# Mutating an antibody Fv against DNA-damage-inducible protein I

The target is DNA-damage-inducible protein I from Enterobacterales: MRVEILFSKQSKVSDSLFPILEHELRKKIIPDYPDMQFRIGFSSMNSIQVTGVKDETKHDHIMELIQNVWEDDAWLQTDEEGS

The starting Fv, with VH and VL each numbered sequentially: VH: QITLKESGPTLVKPTQTLTLTCTFSGFSIRDLLIWVSWIRQPPGKALEWLASIWHPGITNNNPSLKSRLTVTKDTSKNQVVLTMTNMDPVDTATYYCARIEMSEGGVDGMDIWGQGTLVTVSS VL: DIQMTQSPSSLSTSVGDRVTITCRASQDISNYLAWYQQKPGKAPKLLIYAASSLQSGVASRFSGSGSGTDFTFTISSLQPEDVATYFCQQADSLPFTFGQGTKLEIK

Structure prediction before any mutation:
Amino acid sequence: MRVEILFSKQSKVSDSLFPILEHELRKKIIPDYPDMQFRIGFSSMNSIQVTGVKDETKHDHIMELIQNVWEDDAWLQTDEEGS
Amino acid sequence: QITLKESGPTLVKPTQTLTLTCTFSGFSIRDLLIWVSWIRQPPGKALEWLASIWHPGITNNNPSLKSRLTVTKDTSKNQVVLTMTNMDPVDTATYYCARIEMSEGGVDGMDIWGQGTLVTVSS
Amino acid sequence: DIQMTQSPSSLSTSVGDRVTITCRASQDISNYLAWYQQKPGKAPKLLIYAASSLQSGVASRFSGSGSGTDFTFTISSLQPEDVATYFCQQADSLPFTFGQGTKLEIK
Repeated sequence: MRVEILFSKQSKVSDSLFPILEHELRKKIIPDYPDMQFRIGFSSMNSIQVTGVKDETKHDHIMELIQNVWEDDAWLQTDEEGS
Repeated sequence: QITLKESGPTLVKPTQTLTLTCTFSGFSIRDLLIWVSWIRQPPGKALEWLASIWHPGITNNNPSLKSRLTVTKDTSKNQVVLTMTNMDPVDTATYYCARIEMSEGGVDGMDIWGQGTLVTVSS
Repeated sequence: DIQMTQSPSSLSTSVGDRVTITCRASQDISNYLAWYQQKPGKAPKLLIYAASSLQSGVASRFSGSGSGTDFTFTISSLQPEDVATYFCQQADSLPFTFGQGTKLEIK
């Protein structure tokens, strides 16, 4: 199972936020999915993908957990300059 | 029902800063699969993507416009704001805001558009 | 930046005719391509996404095909209300880029 969140290389997002975002995601996801792998990085386009999960109920639950982290701005409050 | 509407000045002088507001309803800008974007169309010409904002405040600007563009959001007012500095007559266009929807693995497109607002840049 | 080249730039044809518009990308964009309809003085309307997926509420006479660099948009039987400008957009990478459009008229 893998959660992948990619930001366009043209994004005004600092890569110093990636470990913080991964930490918040792990807090929400690992309790129920201890084998989850994470990739947070840059790409040609913004994307979110959950792979290696065939159970639709589990997939939807993982997306909901990502959504909860996404709505919580705490991981962005450390983003200062150049944003 | 999903709606977007552009508001702001219709006439701007060269060198001035344009500020346009997109007011939306029927969706959450906090949705991880939703972006709000600004697109313009000069009279009789192709559409040009300007910028997008992806919650939680992650922005992407068209590099051809360099640092002229700033996009911000106010989720409590359901608004996204475009600021474009140093306006020039070549920037005369209809300005649209639009919603972008994602699926996993990719962007699906700009599925809902505002009606657009013509901005004229003239002395 | 990915250049999108549309052909033809304009087309005049009869009600009931099959219409074909092509779009070529300057590099492989997989299936990340959308087609829009724009009537004079109106905002664009999304018709097709992911090269071939019909947007909800769009008539079944509209279709799209292709992948990689070569894409085709088809109206199976032209109706009077289809008079518009049609254009493609790649969604593979930023900046998003659009074709210059194809103006469709009825004879």

All structures and outcomes here are computed rather than measured, and may not reflect real binding.

1. The first step makes VH E104D in the starting design, the initial parent. VH Glu104, in CDR-H3, lies against target Gln49 and Met63 and hydrogen-bonds to His59 and the Val50 backbone. Binding is predicted to be preserved, and the parent is kept. The shorter aspartate only grazes target Ile48 and Gln49, suggesting that the glutamate's contacts are dispensable or offset elsewhere.

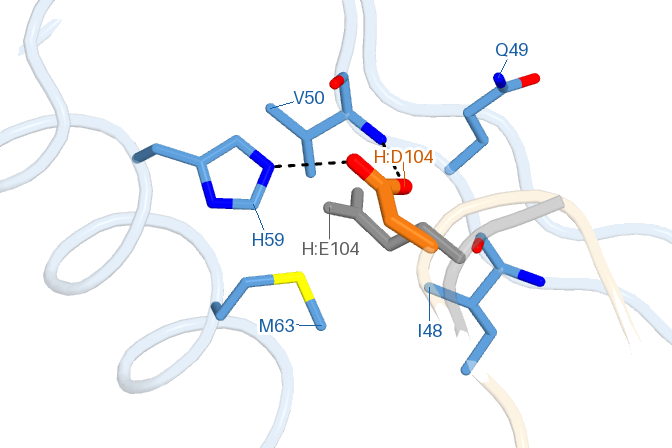
VH E104D near target Gln49, Val50, His59 and Met63, with the old side chain gray, the new one orange and target residues blue. In every panel, a dashed line is a polar contact in that particular model; a bond that most other predictions lack is treated as absent in the text.

2. VH L32D is combined with VL D92E/S93N/F96W. In CDR-H1, VH Leu32 nestles among target Ile48, Ile66, Gln67 and Trp70. In CDR-L3, VL Phe96 rests on target Met45, while VL Asp92 and Ser93 brush Ser44 and Met45. The prediction is strongly unfavorable, and the parent stays. No reliable bound arrangement emerges. A charge in a largely hydrophobic patch is a plausible cause, although the VL mutations may contribute.

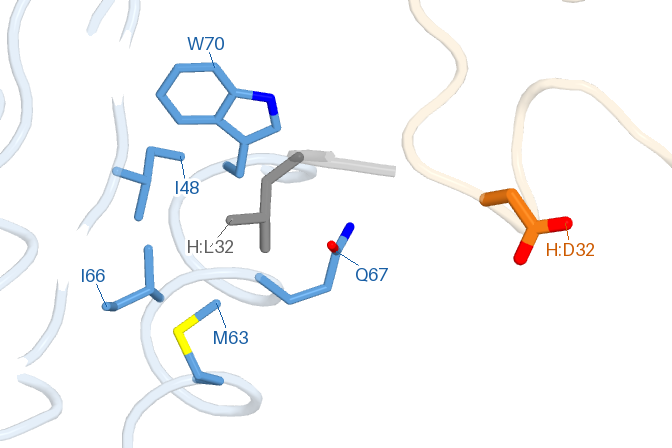
VH L32D, laid onto the parent's pose, among target Ile48, Ile66, Gln67 and Trp70.

3. This step makes VH W54D/H55F/I58M/E104D. In CDR-H2, VH Trp54 contacts target Phe7, Asn46, Ile48 and Trp70, VH His55 hydrogen-bonds to target Trp70 and Asp73, and VH Ile58 touches target Phe7. The variant is expected to bind far less tightly than the parent and is dropped. It cannot be placed with confidence. Trading a broad aromatic ring for a small acid probably hurts, but that mutation is not isolated.

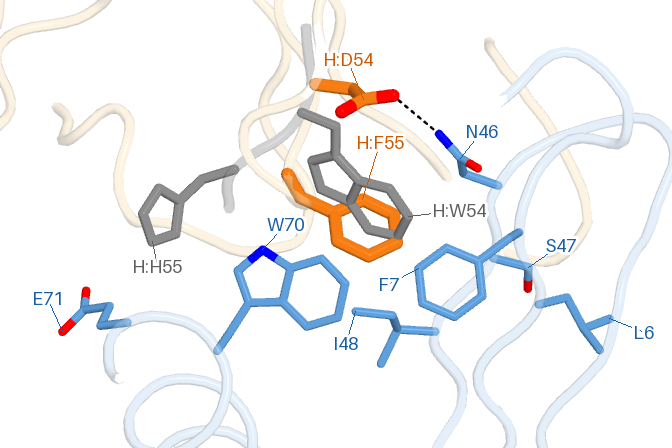
VH W54D/H55F near target Phe7, Asn46, Ile48 and Trp70.

4. VH V107L enlarges a CDR-H3 valine that sits against target Met45. The mutation is a predicted setback for binding and is not kept. Leucine meets the same methionine, so the contacts do not explain the loss.

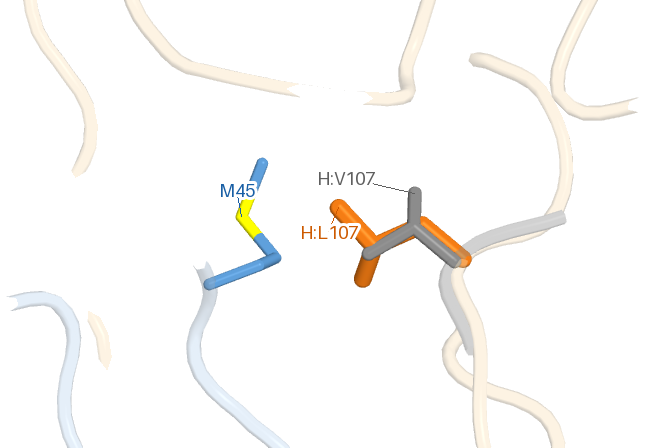
VH V107L beside target Met45.

5. VH W35Y replaces a CDR-H1 tryptophan lying against target Met45 and Asn46. Modelled binding is preserved, and the parent stands. Tyrosine exchanges that packing for a hydrogen bond to target Asn46, and among other shifts VH Arg30 loses its salt bridge to target Asp73. Gains and losses appear to cancel.

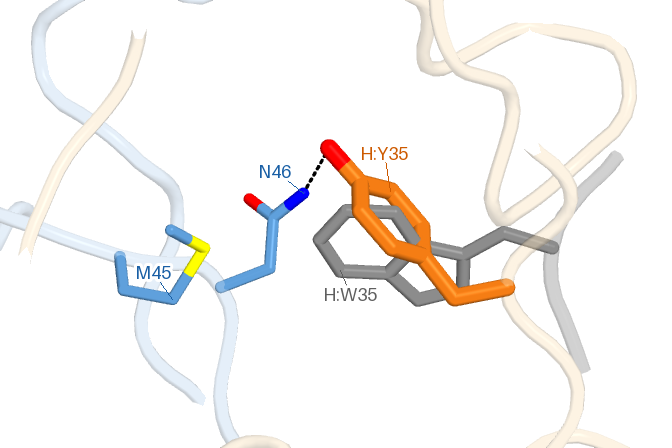
VH W35Y beside target Met45 and Asn46.

6. VH D31N/L32I is paired with VL L94F. VH Asp31 skims target Gln67 and Trp70, beside the patch occupied by VH Leu32. VL Leu94 touches target Met45 and bonds through its backbone to Gln10. The computed effect is about neutral, leaving the parent in place. VH Asn31 remains peripheral, VH Ile32 retains packing with target Ile48 and Trp70 but loses Ile66, and VL Phe94 adds target Ser8. These conservative changes seem to be tolerated together.

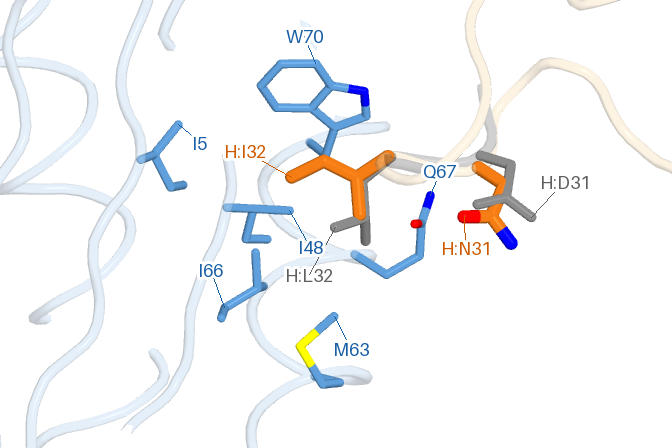
VH D31N/L32I near target Ile48, Ile66, Gln67 and Trp70.

7. VH L33V/I58V/V107L alters each heavy-chain CDR. VH Leu33 scarcely reaches target Met63, whereas VH Ile58 and Val107 rest on target Phe7 and Met45, respectively. The variant is predicted to bind much less tightly than the parent and is discarded. It has no dependable pose. VH V107L is unfavorable alone, and shortening the other two side chains may compound that cost.

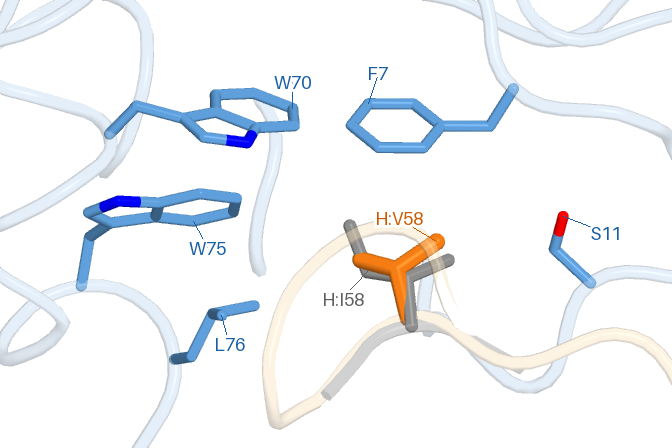
VH I58V near target Phe7, Trp70, Trp75 and Leu76.

8. VH N60S shortens a CDR-H2 asparagine that hydrogen-bonds to target Ser11 and Asn46. In the model this is a neutral change for binding, and it is not adopted. Serine keeps the bond to target Ser11, loses Asn46 and settles against Gln10, which may compensate.

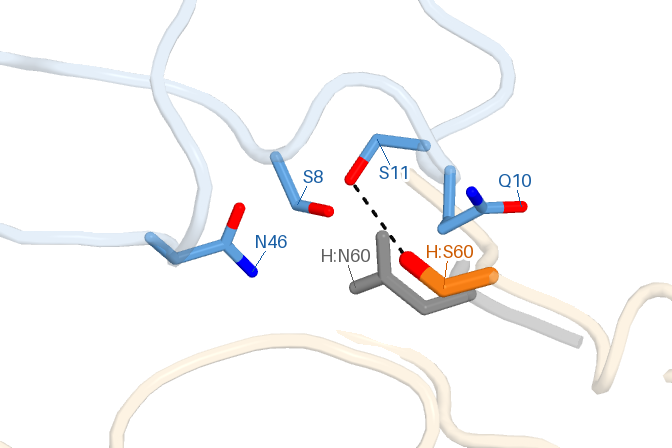
VH N60S among target Ser8, Gln10, Ser11 and Asn46.

9. VH N60D/E104D is joined by VL L94F/F96M. In the parent, VH Asn60 bonds to target Ser11 and Asn46, VH Glu104 bonds to target Val50 and His59, and both VL residues touch target Met45. Predicted binding is improved, and this variant becomes the parent. VH Asp60 hydrogen-bonds to target Ser8 and Asn46, and VH Asp104 now retains the glutamate's hydrogen bonds. VL Phe94 adds packing with target Ser8 and a backbone-to-backbone bond with Ser44, while VL Met96 stays on target Met45. VH E104D is neutral alone, so the gain probably depends on the other mutations or their combination.

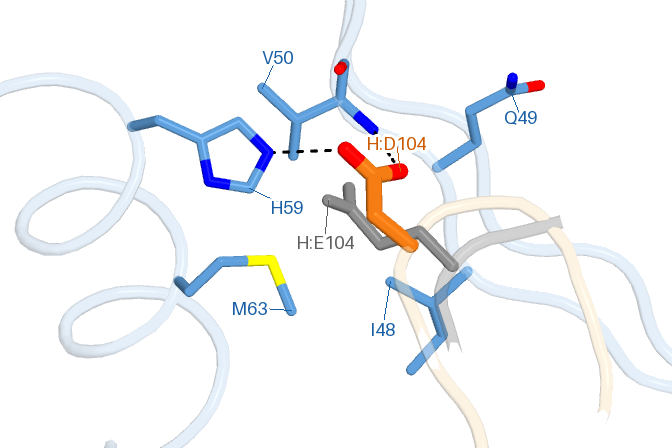
VH E104D near target Ile48, Gln49, Val50 and His59.

10. VH L32F/L33F/M110I accompanies the reversion VL F94L. VH Leu32 occupies its hydrophobic patch, VH Leu33 now rests on target Met63, VH Met110 has no stable target contact, and VL Phe94 meets target Ser8, Ser44 and Met45. The prediction is unfavorable, so the parent is retained. VH Phe32 reaches target Ile5, VH Phe33 keeps target Met63, and VL Leu94 adds target Gln10, but VH Asp60 loses its bond to target Ser8. The adjacent rings may be too bulky, though the cause is not isolated.

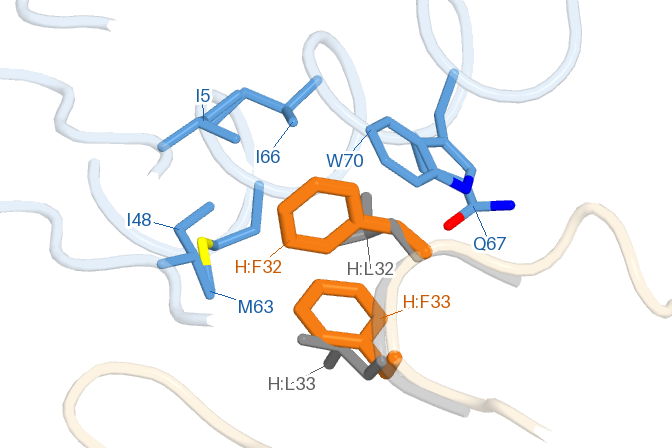
VH L32F/L33F near target Ile5, Ile48, Met63 and Trp70.

11. VH L32I/I100V is combined with VL A91L. VH Leu32 contacts target Ile48, Ile66, Gln67 and Trp70, VH Ile100 makes no lasting contact, and VL Ala91 grazes target Met45. The variant is expected to bind more tightly than the parent and replaces it. VH Ile32 gives up target Ile66, VH Val100 still lacks a steady contact, and VL Leu91 remains marginal. Although VL Phe94 gains target Asn46, the contacts offer no clear explanation.

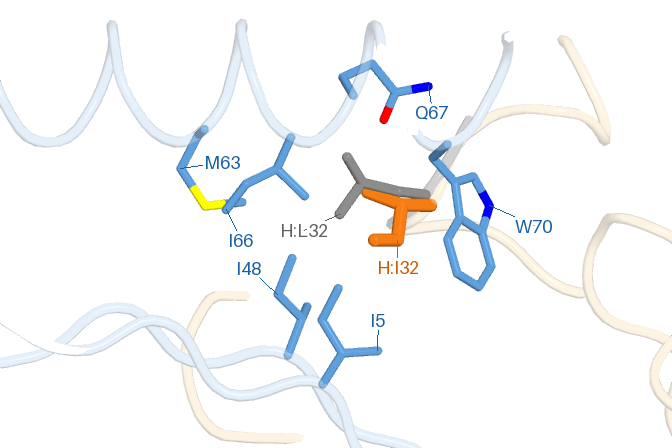
VH L32I among target Ile48, Ile66, Gln67 and Trp70.

12. VH W35Q removes the tryptophan ring that lies against target Met45 and Asn46. Introduced into this parent, it is a predicted improvement and is carried forward. Glutamine both touches and hydrogen-bonds to target Asn46. Nearby, VH Trp54 gains target Ile5 and VH His55 bonds to target Asp73, which loses its salt bridge with VH Arg30. Tyrosine also bonds to Asn46 in step 5, without benefit in that earlier parent, so glutamine's smaller size may matter as well as its polarity.

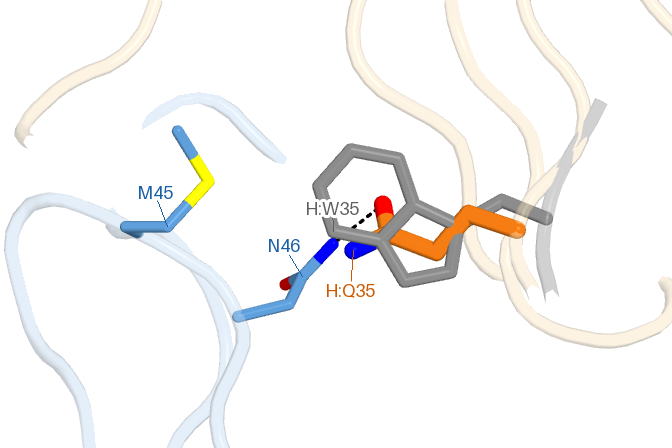
VH W35Q beside target Met45 and Asn46.

13. VH I32L/Q35W/D60V combines two reversions with a new mutation. VH Ile32 contacts target Ile48, Gln67 and Trp70, VH Gln35 bonds to target Asn46, and VH Asp60 bonds to target Ser8, Asn46 and the Ser11 backbone. Computed binding is severely impaired, and the parent stays. The restored residues recover their former contacts, while VH Val60 merely leans on target Gln10 and Ser11. Valine's side chain cannot hydrogen-bond, which probably adds to the cost of undoing step 12.

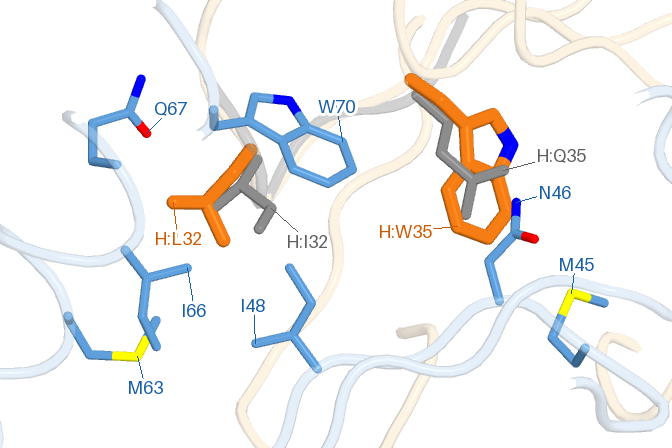
VH I32L/Q35W near target Met45, Asn46, Ile48 and Trp70.

14. VH H55M/T59S is paired with VL F94H. VH His55 hydrogen-bonds to target Trp70 and Asp73 and touches Trp75 and Leu76. VH Thr59 brushes target Ser11 and Lys12, and VL Phe94 lies against target Ser8 and Met45. The modelled effect is unfavorable, and the variant is set aside. VH Met55 keeps the packing without the hydrogen bonds, and VH Ser59 stays peripheral. VL His94 bonds to target Ser8 as VH Asp60 loses that partner. The lost CDR-H2 bonds may outweigh the new one.

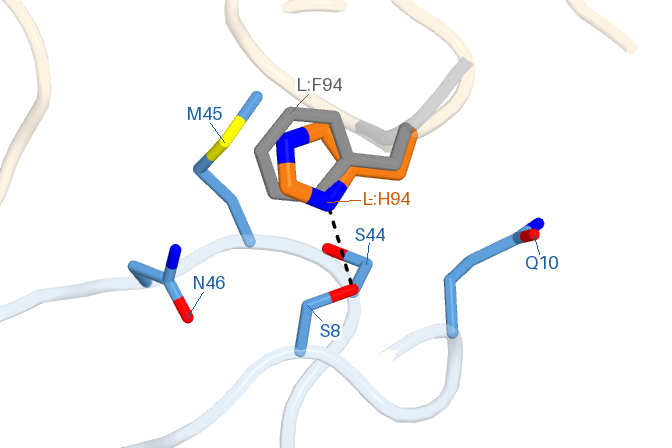
VL F94H near target Ser8, Gln10, Ser44 and Met45.

15. VH W54R/D60N is combined with VL L91I/F94W. VH Trp54 spans target Ile5, Phe7, Asn46, Ser47 and Trp70, and VH Asp60 bonds to target Ser8, Ser11 and Asn46. VL Phe94 rests on target Ser8 and Met45, and VL Leu91 grazes the latter. The variant is predicted to bind far less tightly than the parent and is rejected. No trustworthy pose results. As in step 3, a charged residue replaces VH Trp54, a likely cause that neither step isolates.

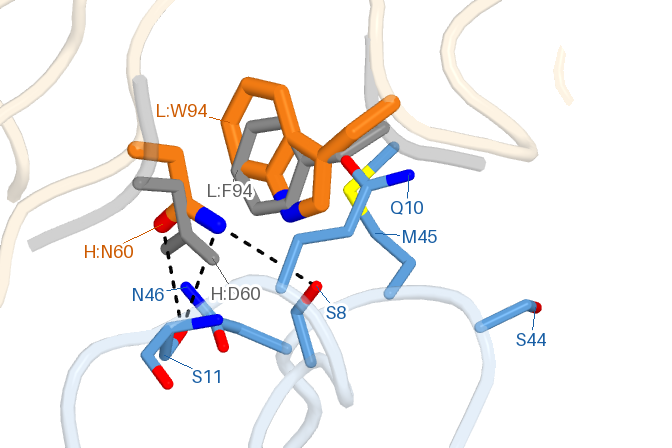
VL F94W and VH D60N near target Ser8, Ser11, Met45 and Asn46.

The best design comes from step 12 and carries VH L32I/W35Q/N60D/I100V/E104D and VL A91L/L94F/F96M. It has a confidently modelled interface and is predicted to bind far better than the starting Fv.

Its sequence is: VH: QITLKESGPTLVKPTQTLTLTCTFSGFSIRDILIQVSWIRQPPGKALEWLASIWHPGITDNNPSLKSRLTVTKDTSKNQVVLTMTNMDPVDTATYYCARVEMSDGGVDGMDIWGQGTLVTVSS VL: DIQMTQSPSSLSTSVGDRVTITCRASQDISNYLAWYQQKPGKAPKLLIYAASSLQSGVASRFSGSGSGTDFTFTISSLQPEDVATYFCQQLDSFPMTFGQGTKLEIK

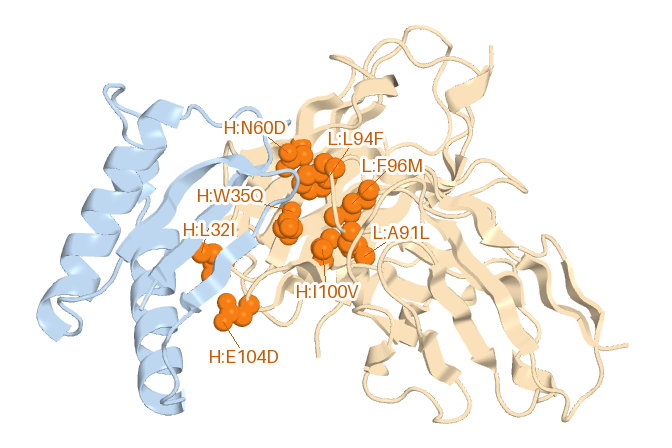
The final complex, with the target pale blue, the binder pale orange and side chains that differ from the start as orange spheres.

Against this target, the predictions favor hydrophobic packing alongside a cluster of hydrogen bonds. The packing calls for isoleucine or leucine at VH 32 against target Ile48 and Trp70, with VH Trp54 and Ile58 over target Phe7. Target Met45 is covered by nonpolar VH Val107, VL Phe94 and VL Met96. The favored polar groups are glutamine at VH 35 for target Asn46, aspartate at VH 60 for target Ser8, Ser11 and Asn46, and histidine at VH 55 for target Trp70 and Asp73. Either acidic residue serves at VH 104.

The predictions disfavor leucine at VH 107 even on its own. With less certainty, because the evidence comes from combined mutations, they also argue against charge at VH 32 or 54, paired aromatic rings at VH 32 and 33, and nonpolar replacements at VH 55 or 60.